The surface that the binder covers on the bacterial mismatch-specific DNA-glycosylase is made mainly of two neighbouring stretches: the end of a helix with the loop that follows it, and the helix and short tail that close the chain. It mixes aromatic, aliphatic and charged side chains.

Target sequence: MLDDILDHHLNIVFCGTAAGAVSAKRNQYYAGPGNKFWPTLYKIGLTPRLLSPSEYRSVGQYGIGLTDVVKGQSGSDADIDFKSSNPQVLREKMLHYQPKILAFNGKKSAQVFLGKTRIALGLQTDMIGKTQLVVLPSTSGAANGFWQESTWFELAGLLDI

The binder is a 66-residue minibinder with three helices.

Starting sequence: MRRLTSSERYLRRARRMLRRARARGASSSELRAIRAAVRRLEKAKSEDEKARILYEMREAFRRILR

Folding the sequences together gives this model.
């Protein structure tokens, strides 16, 4: 399905639940219509220009990584079998690469990863080694009613320190 | 009571970066790039222009932090 974009010395790794249907079909991160991920990265100053989803492999040059909690499945959260997921795999990747921040794109990915039924947006008290965890409102078009751009700007502020 | 505009958010971050660079003992030369970017951001009209300026400021700030 979609390969991780991971390397050492990344400033931030973004982690969704699983690839959406359009993203899986195109083999490109966050390619679904209405997904705000790429425009938002640009707005908050993480990329030098608006990247298209087809350019996702180049994000490493900007200190950005990409992954998902669930690999090998795709679709909306309702389509995913979370009982077959193994959060320990992602934890081991983060311990190996040690990005400064692991940012969950949506509460669901964080809930699955942390094994929590409730989770607040923003910086979490949980860490993976020295990696800080942040939970963001989802960029998916399906989540438009819950979109809070201000939380994404706050994330970028964490990287400015 | 009013939410910050997009312009106000950009400027708040930019001014914070300038204050922190100064507090970290950045040279006049290092601060010049950040101050110039703040002035450009004050004049910027489009979201695209603001976003580009913000990226440049972050890159300058990162060099100060090493």
């Amino acid at each position: 399905m979609l390969d991780d974009i991971l390397d050492h010395h990344l400033n931030i790794v973004f982690c969704g639940t699983a690839a959406g249907a359009v993203s899986a079909k195109r083999n490109q991160y966050y390619a679904g219509p209405g997904n705000k991920f790429w425009p938002t990265l640009y707005k908050i100053g993480l990329t030098p220009r608006l990247l298209s989803p087809s350019e996702y492999r180049s994000v490493g040059q900007y200190g950005i990584g990409l992954t998902d909690v669930v690999k090998g499945q795709s679709g909306s959260d309702a389509d995913i079998d979370f009982k077959s997921s193994n959060p320990q795999v992602l934890r081991e990747k983060m311990l190996h690469y040690q990005p400064k921040i692991l940012a969950f794109n949506g509460k669901k990915s964080a809930q699955v990863f942390l094994g929590k039924t409730r989770i607040a947006l923003g910086l979490q008290t949980d860490m993976i080694g020295k990696t800080q965890l942040v939970v963001l409102p989802s960029t998916s078009g399906a989540a438009n009613g819950f979109w809070q751009e201000s939380t994404w700007f706050e994330l970028a502020g964490l990287l400015d320190i | 009571m009013r939410r910050l505009t997009s312009s106000e958010r950009y400027l708040r971050r930019a001014r914070r970066m300038l204050r922190r660079a100064r507090a970290r003992g950045a040279s006049s030369s290092e601060l010049r790039a950040i101050r110039a970017a703040v002035r450009r951001l004050e004049k910027a009209k489009s979201e695209d222009e603001k976003a580009r300026i913000l990226y440049e400021m972050r890159e300058a700030f990162r060099r100060i932090l090493r």

The first stretch of the target runs from Y42 to P48, and the second from W147 to I161. All structures here are computed, and every outcome reflects a prediction about the interface, not a measured affinity. Each candidate carries one or two replacements and is compared with the reference, the best design up to that point. We begin with the starting design as the reference, although it has no reliably predicted placement on the target.

## Candidate 1: A36R

A36R, in the binder's second helix, leaves predicted binding about the same. Arginine puts a long, positively charged side chain where there was a methyl group, but the binder has no dependable placement with either residue, so we cannot assign it a partner. The starting design remains the reference.

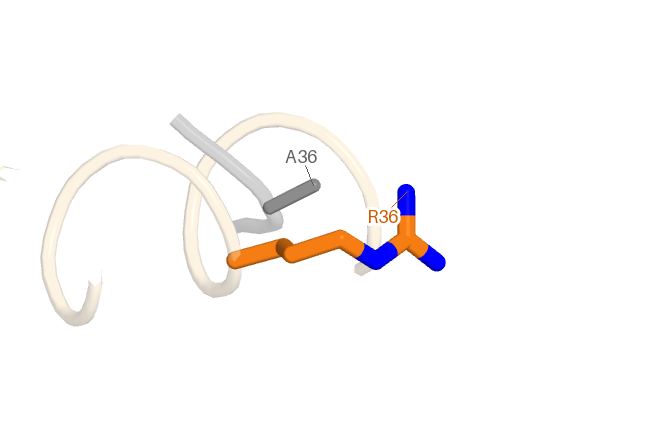
A36R, with no target residue near enough to draw; close-ups show the old side chain in gray, the new one in orange and any target residues in blue. Dashes in these pictures mark polar contacts in a single prediction; the text counts only contacts that most of the models share.

## Candidate 2: R20Y and A51I

With R20Y in the first helix and A51I in the third, the modelled interaction gets weaker. One replacement trades a charge for an aromatic ring, and the other adds branched, nonpolar bulk. The binder's position stays uncertain, so contacts cannot tell us which is responsible. Neither is kept.

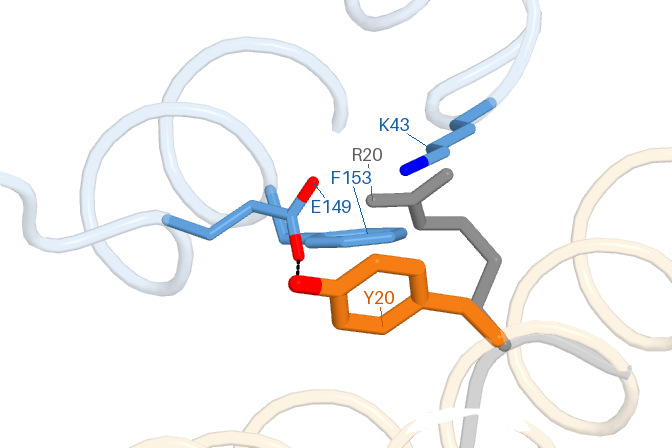
R20Y, with the old binder laid onto the new pose, shown with target K43, E149 and F153.

## Candidate 3: Y55I and L65M

Pairing Y55I with L65M, both in the third helix, makes little difference to predicted binding. An aromatic ring gives way to a smaller aliphatic group, and leucine to the more flexible methionine. The binder still finds no settled position, and the reference stands.

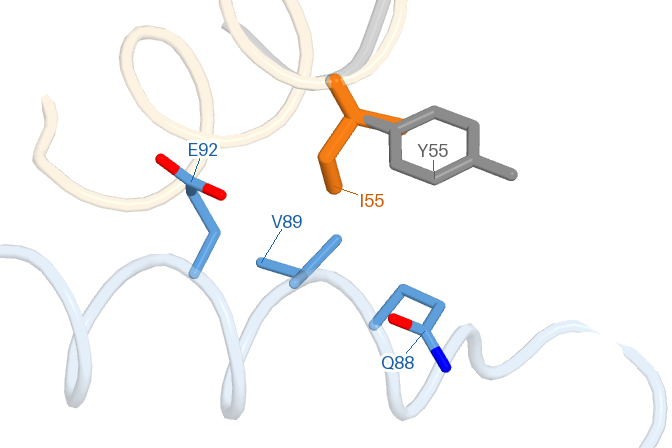
Y55I, with the old binder laid onto the new pose, shown with target Q88, V89 and E92.

## Candidate 4: A51G and L54Y

A51G and L54Y together are predicted to diminish binding. They sit about a turn apart in the third helix. Glycine tends to loosen a helix, and tyrosine needs more room than leucine, so either could be costly. With no trustworthy model of the complex these remain guesses, and both replacements are dropped.

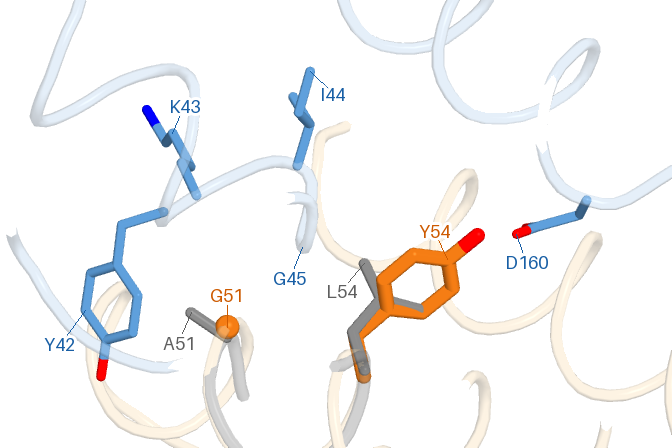
A51G and L54Y, shown with target Y42, K43, I44, G45 and D160.

## Candidate 5: R58M and R62N

The modelled interaction weakens when R58M is combined with R62N. The pair removes two positive charges from successive turns of the third helix, leaving a nonpolar chain and a short amide. No reliable contacts are available to explain the decline, and both arginines stay.

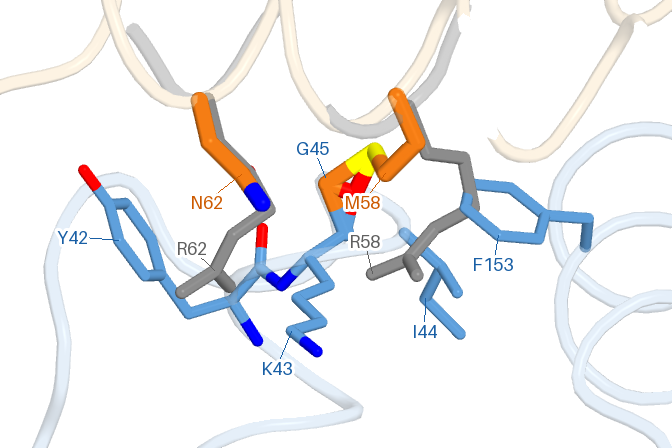
R58M and R62N, with the old binder laid onto the new pose, shown with target Y42, K43, I44, G45 and F153.

## Candidate 6: L65I

L65I has no appreciable effect on predicted binding. Near the end of the third helix, the new isoleucine just grazes target I161, whereas the leucine had no contacts we could trust. The two residues are isomers of similar hydrophobicity, and so light a touch appears to add little. We keep L65.

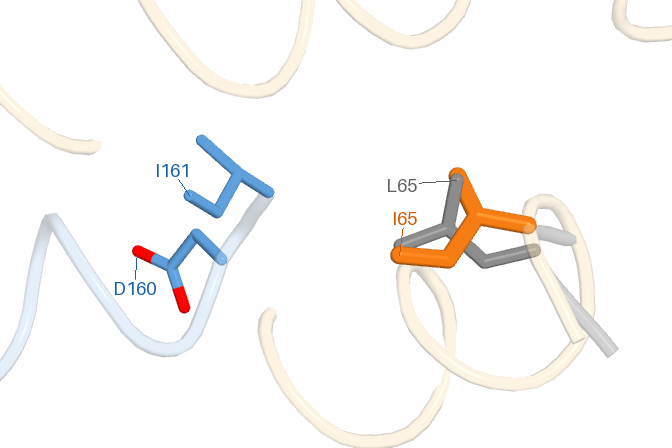
L65I, shown with target D160 and I161.

## Candidate 7: D48F

D48F is predicted to diminish binding. Near the start of the third helix, it exchanges a small acid that can accept hydrogen bonds for a large nonpolar ring. Neither version has a well-defined placement, so the cause is unclear. D48 is retained.

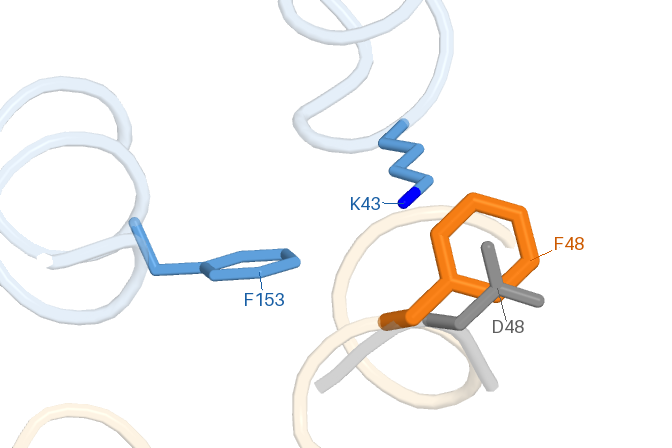
D48F, with the old binder laid onto the new pose, shown with target K43 and F153.

## Candidate 8: R58F

Under R58F, in the third helix, the modelled interaction gets weaker. As in candidate 5, a nonpolar residue at this position accompanies a decline, and here it is the only change. Arginine's charge or flexibility may be useful, though the placement is too uncertain to show how. The reference is unchanged.

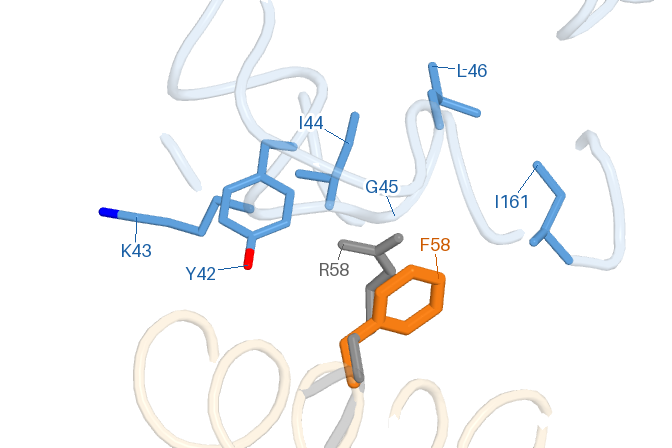
R58F, with the old binder laid onto the new pose, shown with target Y42, K43, I44, G45, L46 and I161.

## Candidate 9: A51Q

A51Q on its own is predicted to diminish binding. Glutamine suits helices but is much longer than alanine. Considered alongside the isoleucine of candidate 2, it may indicate limited room at this third-helix position, although there are no firm contacts to confirm that. It is not carried forward.

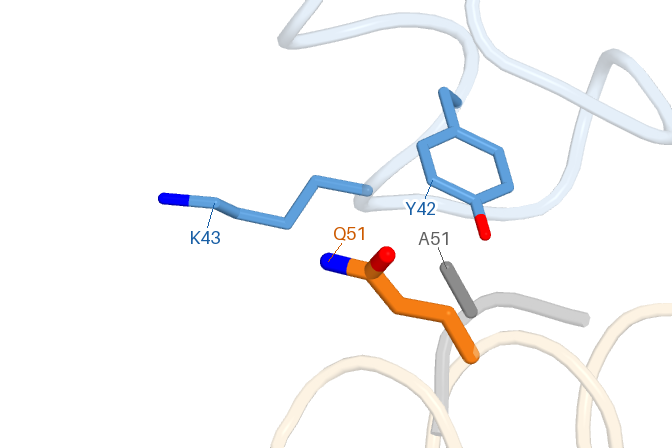
A51Q, shown with target Y42 and K43.

## Candidate 10: R13F and Y55V

Combining R13F in the first helix with Y55V in the third weakens the modelled interaction. Both side chains lose their ability to form hydrogen bonds, and valine is also a poor helix former. The binder remains without a convincing position, and we cannot separate the two effects. The starting design is still the reference.

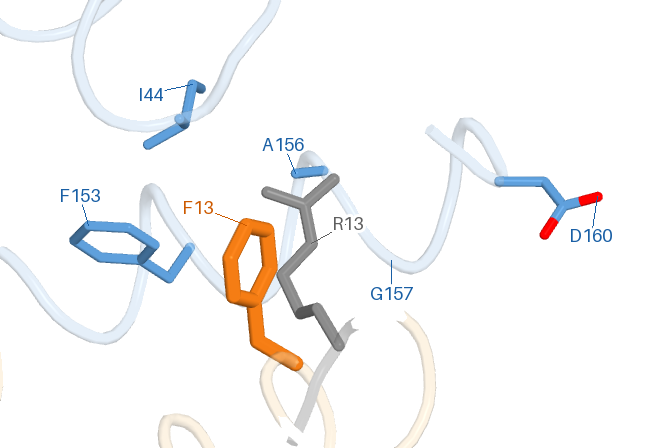
R13F, shown with target I44, F153, A156, G157 and D160.

## Candidate 11: R9L and A51S

R9L with A51S is predicted to boost binding greatly. The previously uncertain placement becomes well defined. In the first helix, binder L9 rests against target E149, S150 and F153. In the third, binder S51 lies against target Y42 and K43. Each replacement thus meets a different stretch of the site.

Leucine plausibly suits the nonpolar ring of F153 better than a charged arginine does. Serine stays small, unlike the isoleucine and glutamine tried at position 51, without being as flexible as glycine. These are inferences, and since neither replacement appears alone, the credit belongs to the pair. This candidate becomes the reference.

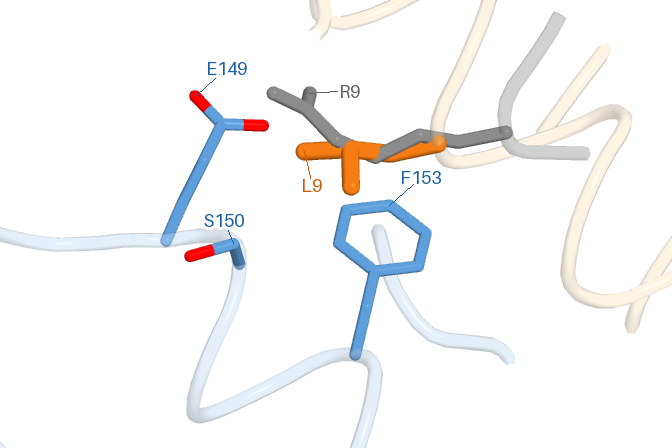
R9L, shown with target E149, S150 and F153.

## Candidate 12: L9F and R13K

With L9F and R13K, a turn apart in the first helix, the modelled interaction gets much weaker. The binder loses its defined placement altogether. In the reference, L9 fits against target E149, S150 and F153. Binder R13 donates a hydrogen bond to the backbone of target I44, lies along F153 and A156, and forms a salt bridge with D160.

R13 therefore ties the two target stretches together. Lysine keeps its charge but lacks the broad guanidinium group that can reach several partners at once, while phenylalanine may be too bulky for the space at position 9. Either or both could account for the loss, and we keep L9 and R13.

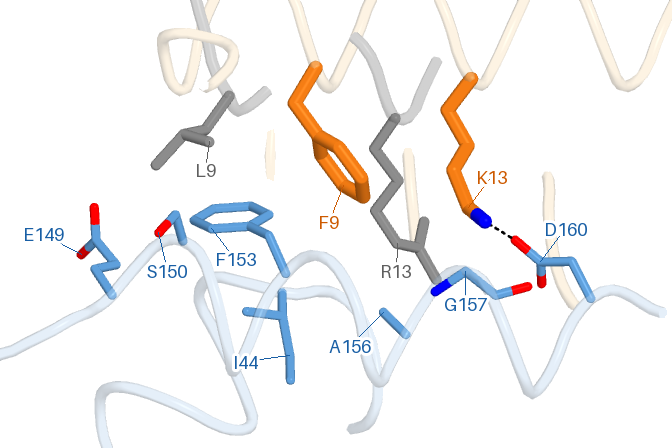
L9F and R13K, shown with target I44, E149, S150, F153, A156, G157 and D160.

## Candidate 13: D48N

D48N is predicted to diminish binding. Binder D48 sits against target Y42 and hydrogen-bonds to it through both backbone and side chain, and asparagine preserves all of this. The contacts therefore do not explain the result. Both asparagine and the earlier phenylalanine remove a negative charge, which may matter near target K43 or at the start of the binder's own helix. Aspartate stays.

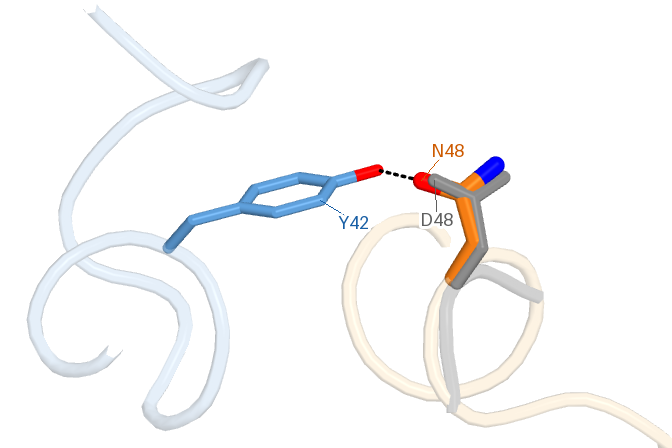
D48N, shown with target Y42.

## Candidate 14: M17I and R20K

The modelled interaction gets stronger with M17I and R20K, both in the first helix. Binder M17 lay against target D160, which I17 only brushes. K20 keeps the hydrogen bond that R20 made to the backbone of target G157, but gives up the contact with I161.

The interface loses contact and yet improves, so these changes offer no direct explanation. Lysine does preserve a positive charge, well suited to the exposed backbone carbonyls at the end of a helix. We cannot tell which replacement helps, and both enter the new reference.

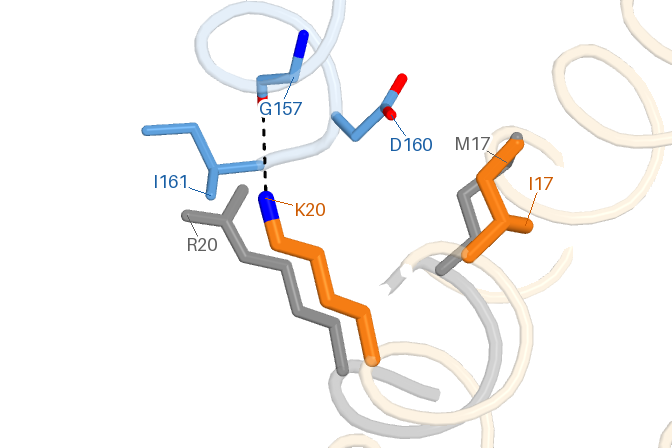
M17I and R20K, shown with target G157, D160 and I161.

## Candidate 15: Y10Q

Y10Q, in the first helix, is predicted to boost binding by a large margin. The tyrosine leaned on target K43 and F153. Glutamine maintains the contact with F153 and forms a hydrogen bond to the backbone of K43. Elsewhere, binder E47 now comes up against K43.

This single replacement can take the credit. A likely reading is that the slimmer, flexible amide satisfies a backbone group that the ring could not, and lets the third helix settle closer to K43. Notice that an aromatic target residue need not call for an aromatic partner. The candidate becomes the reference.

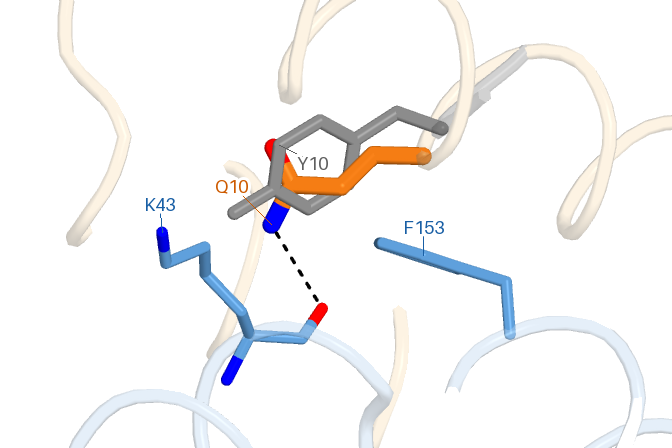
Y10Q, shown with target K43 and F153.

## Candidate 16: R52P and R63A

R52P and R63A, both in the third helix, make the modelled interaction weaker. Proline still touches target Y42, as R52 did, and position 63 has no persistent target contact with either residue. However, binder D48 loses its backbone hydrogen bond to Y42 and no longer nestles against it.

Proline lacks the amide hydrogen that would normally bond to residue 48, one turn earlier, so it may distort this end of the helix. That makes R52P the likelier cause, though it is not tested alone. Neither replacement is kept.

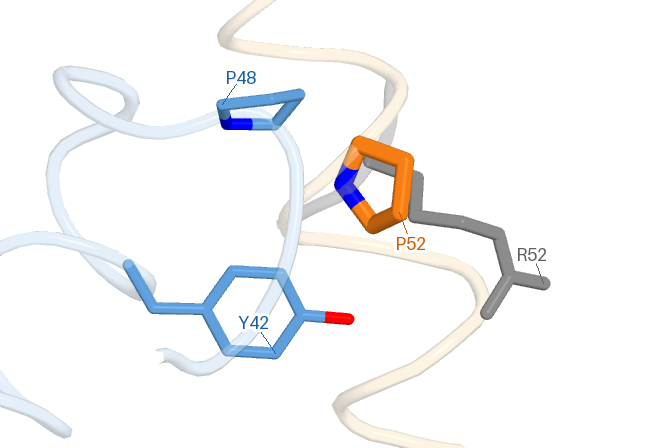
R52P, shown with target Y42 and P48.

## Candidate 17: M1Q

Predicted binding is essentially unchanged by M1Q. The residue lies in the loop at the binder's N-terminus and makes no lasting contact with the target as either methionine or glutamine, which is consistent with the outcome. The reference keeps M1.

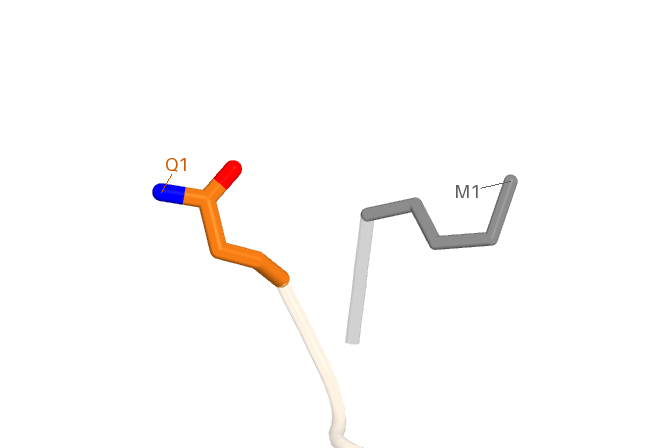
M1Q, with no target residue near enough to draw.

## What the target asks of a binder

The best design overall is candidate 15, which carries R9L, Y10Q, M17I, R20K and A51S. Its interface is modelled with confidence, and its predicted binding is far stronger than that of the starting design.

Final sequence: MRRLTSSELQLRRARRILRKARARGASSSELRAIRAAVRRLEKAKSEDEKSRILYEMREAFRRILR

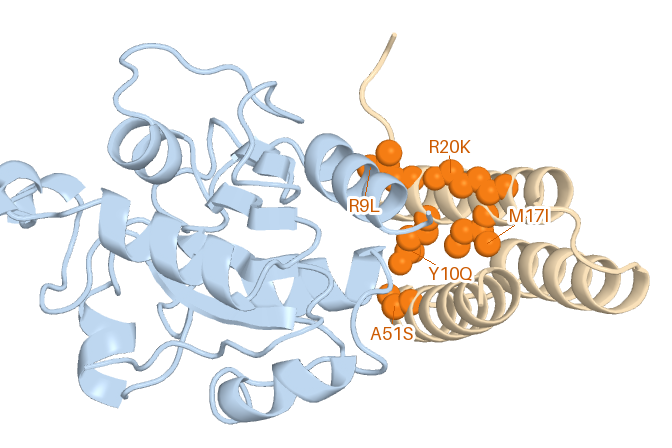
The whole final complex, with the target in pale blue, the binder in pale orange and the side chains that differ from the start as orange spheres.

Along the binder's first helix, the predictions favor a cluster around target F153: a medium-sized aliphatic residue at position 9, a slim hydrogen-bonding amide at 10, and arginine at 13. In the final model, R13 bonds to the backbones of target I44 and A156 and pairs with D160. Other polar groups flank this cluster, with binder R3 reaching the backbone of target W147, S6 bonding to E149, and K20 reaching the backbone of G157. Much of this recognition uses the target's main chain.

Along the third helix, the predictions favor aspartate at 48 and a small residue such as serine at 51, which join R52 around target Y42 while binder E47 meets K43. Further on, binder Y55 covers target L46, T47 and P48, R58 lies against L46, F61 against D160, and L65 against I161. The preferences of these later positions are less certain, since they were either left alone or varied only before the binder had a defined placement.

The predictions argue against removing the charge at 48 and, more tentatively, against long side chains at 51 or nonpolar ones at 58. They also disfavor proline at 52 and the combination of phenylalanine at 9 with lysine at 13, though that evidence comes from paired replacements. Overall, they favor intact helices with compact packing around target F153 and Y42, and hydrogen-bond donors placed to meet the exposed target backbone.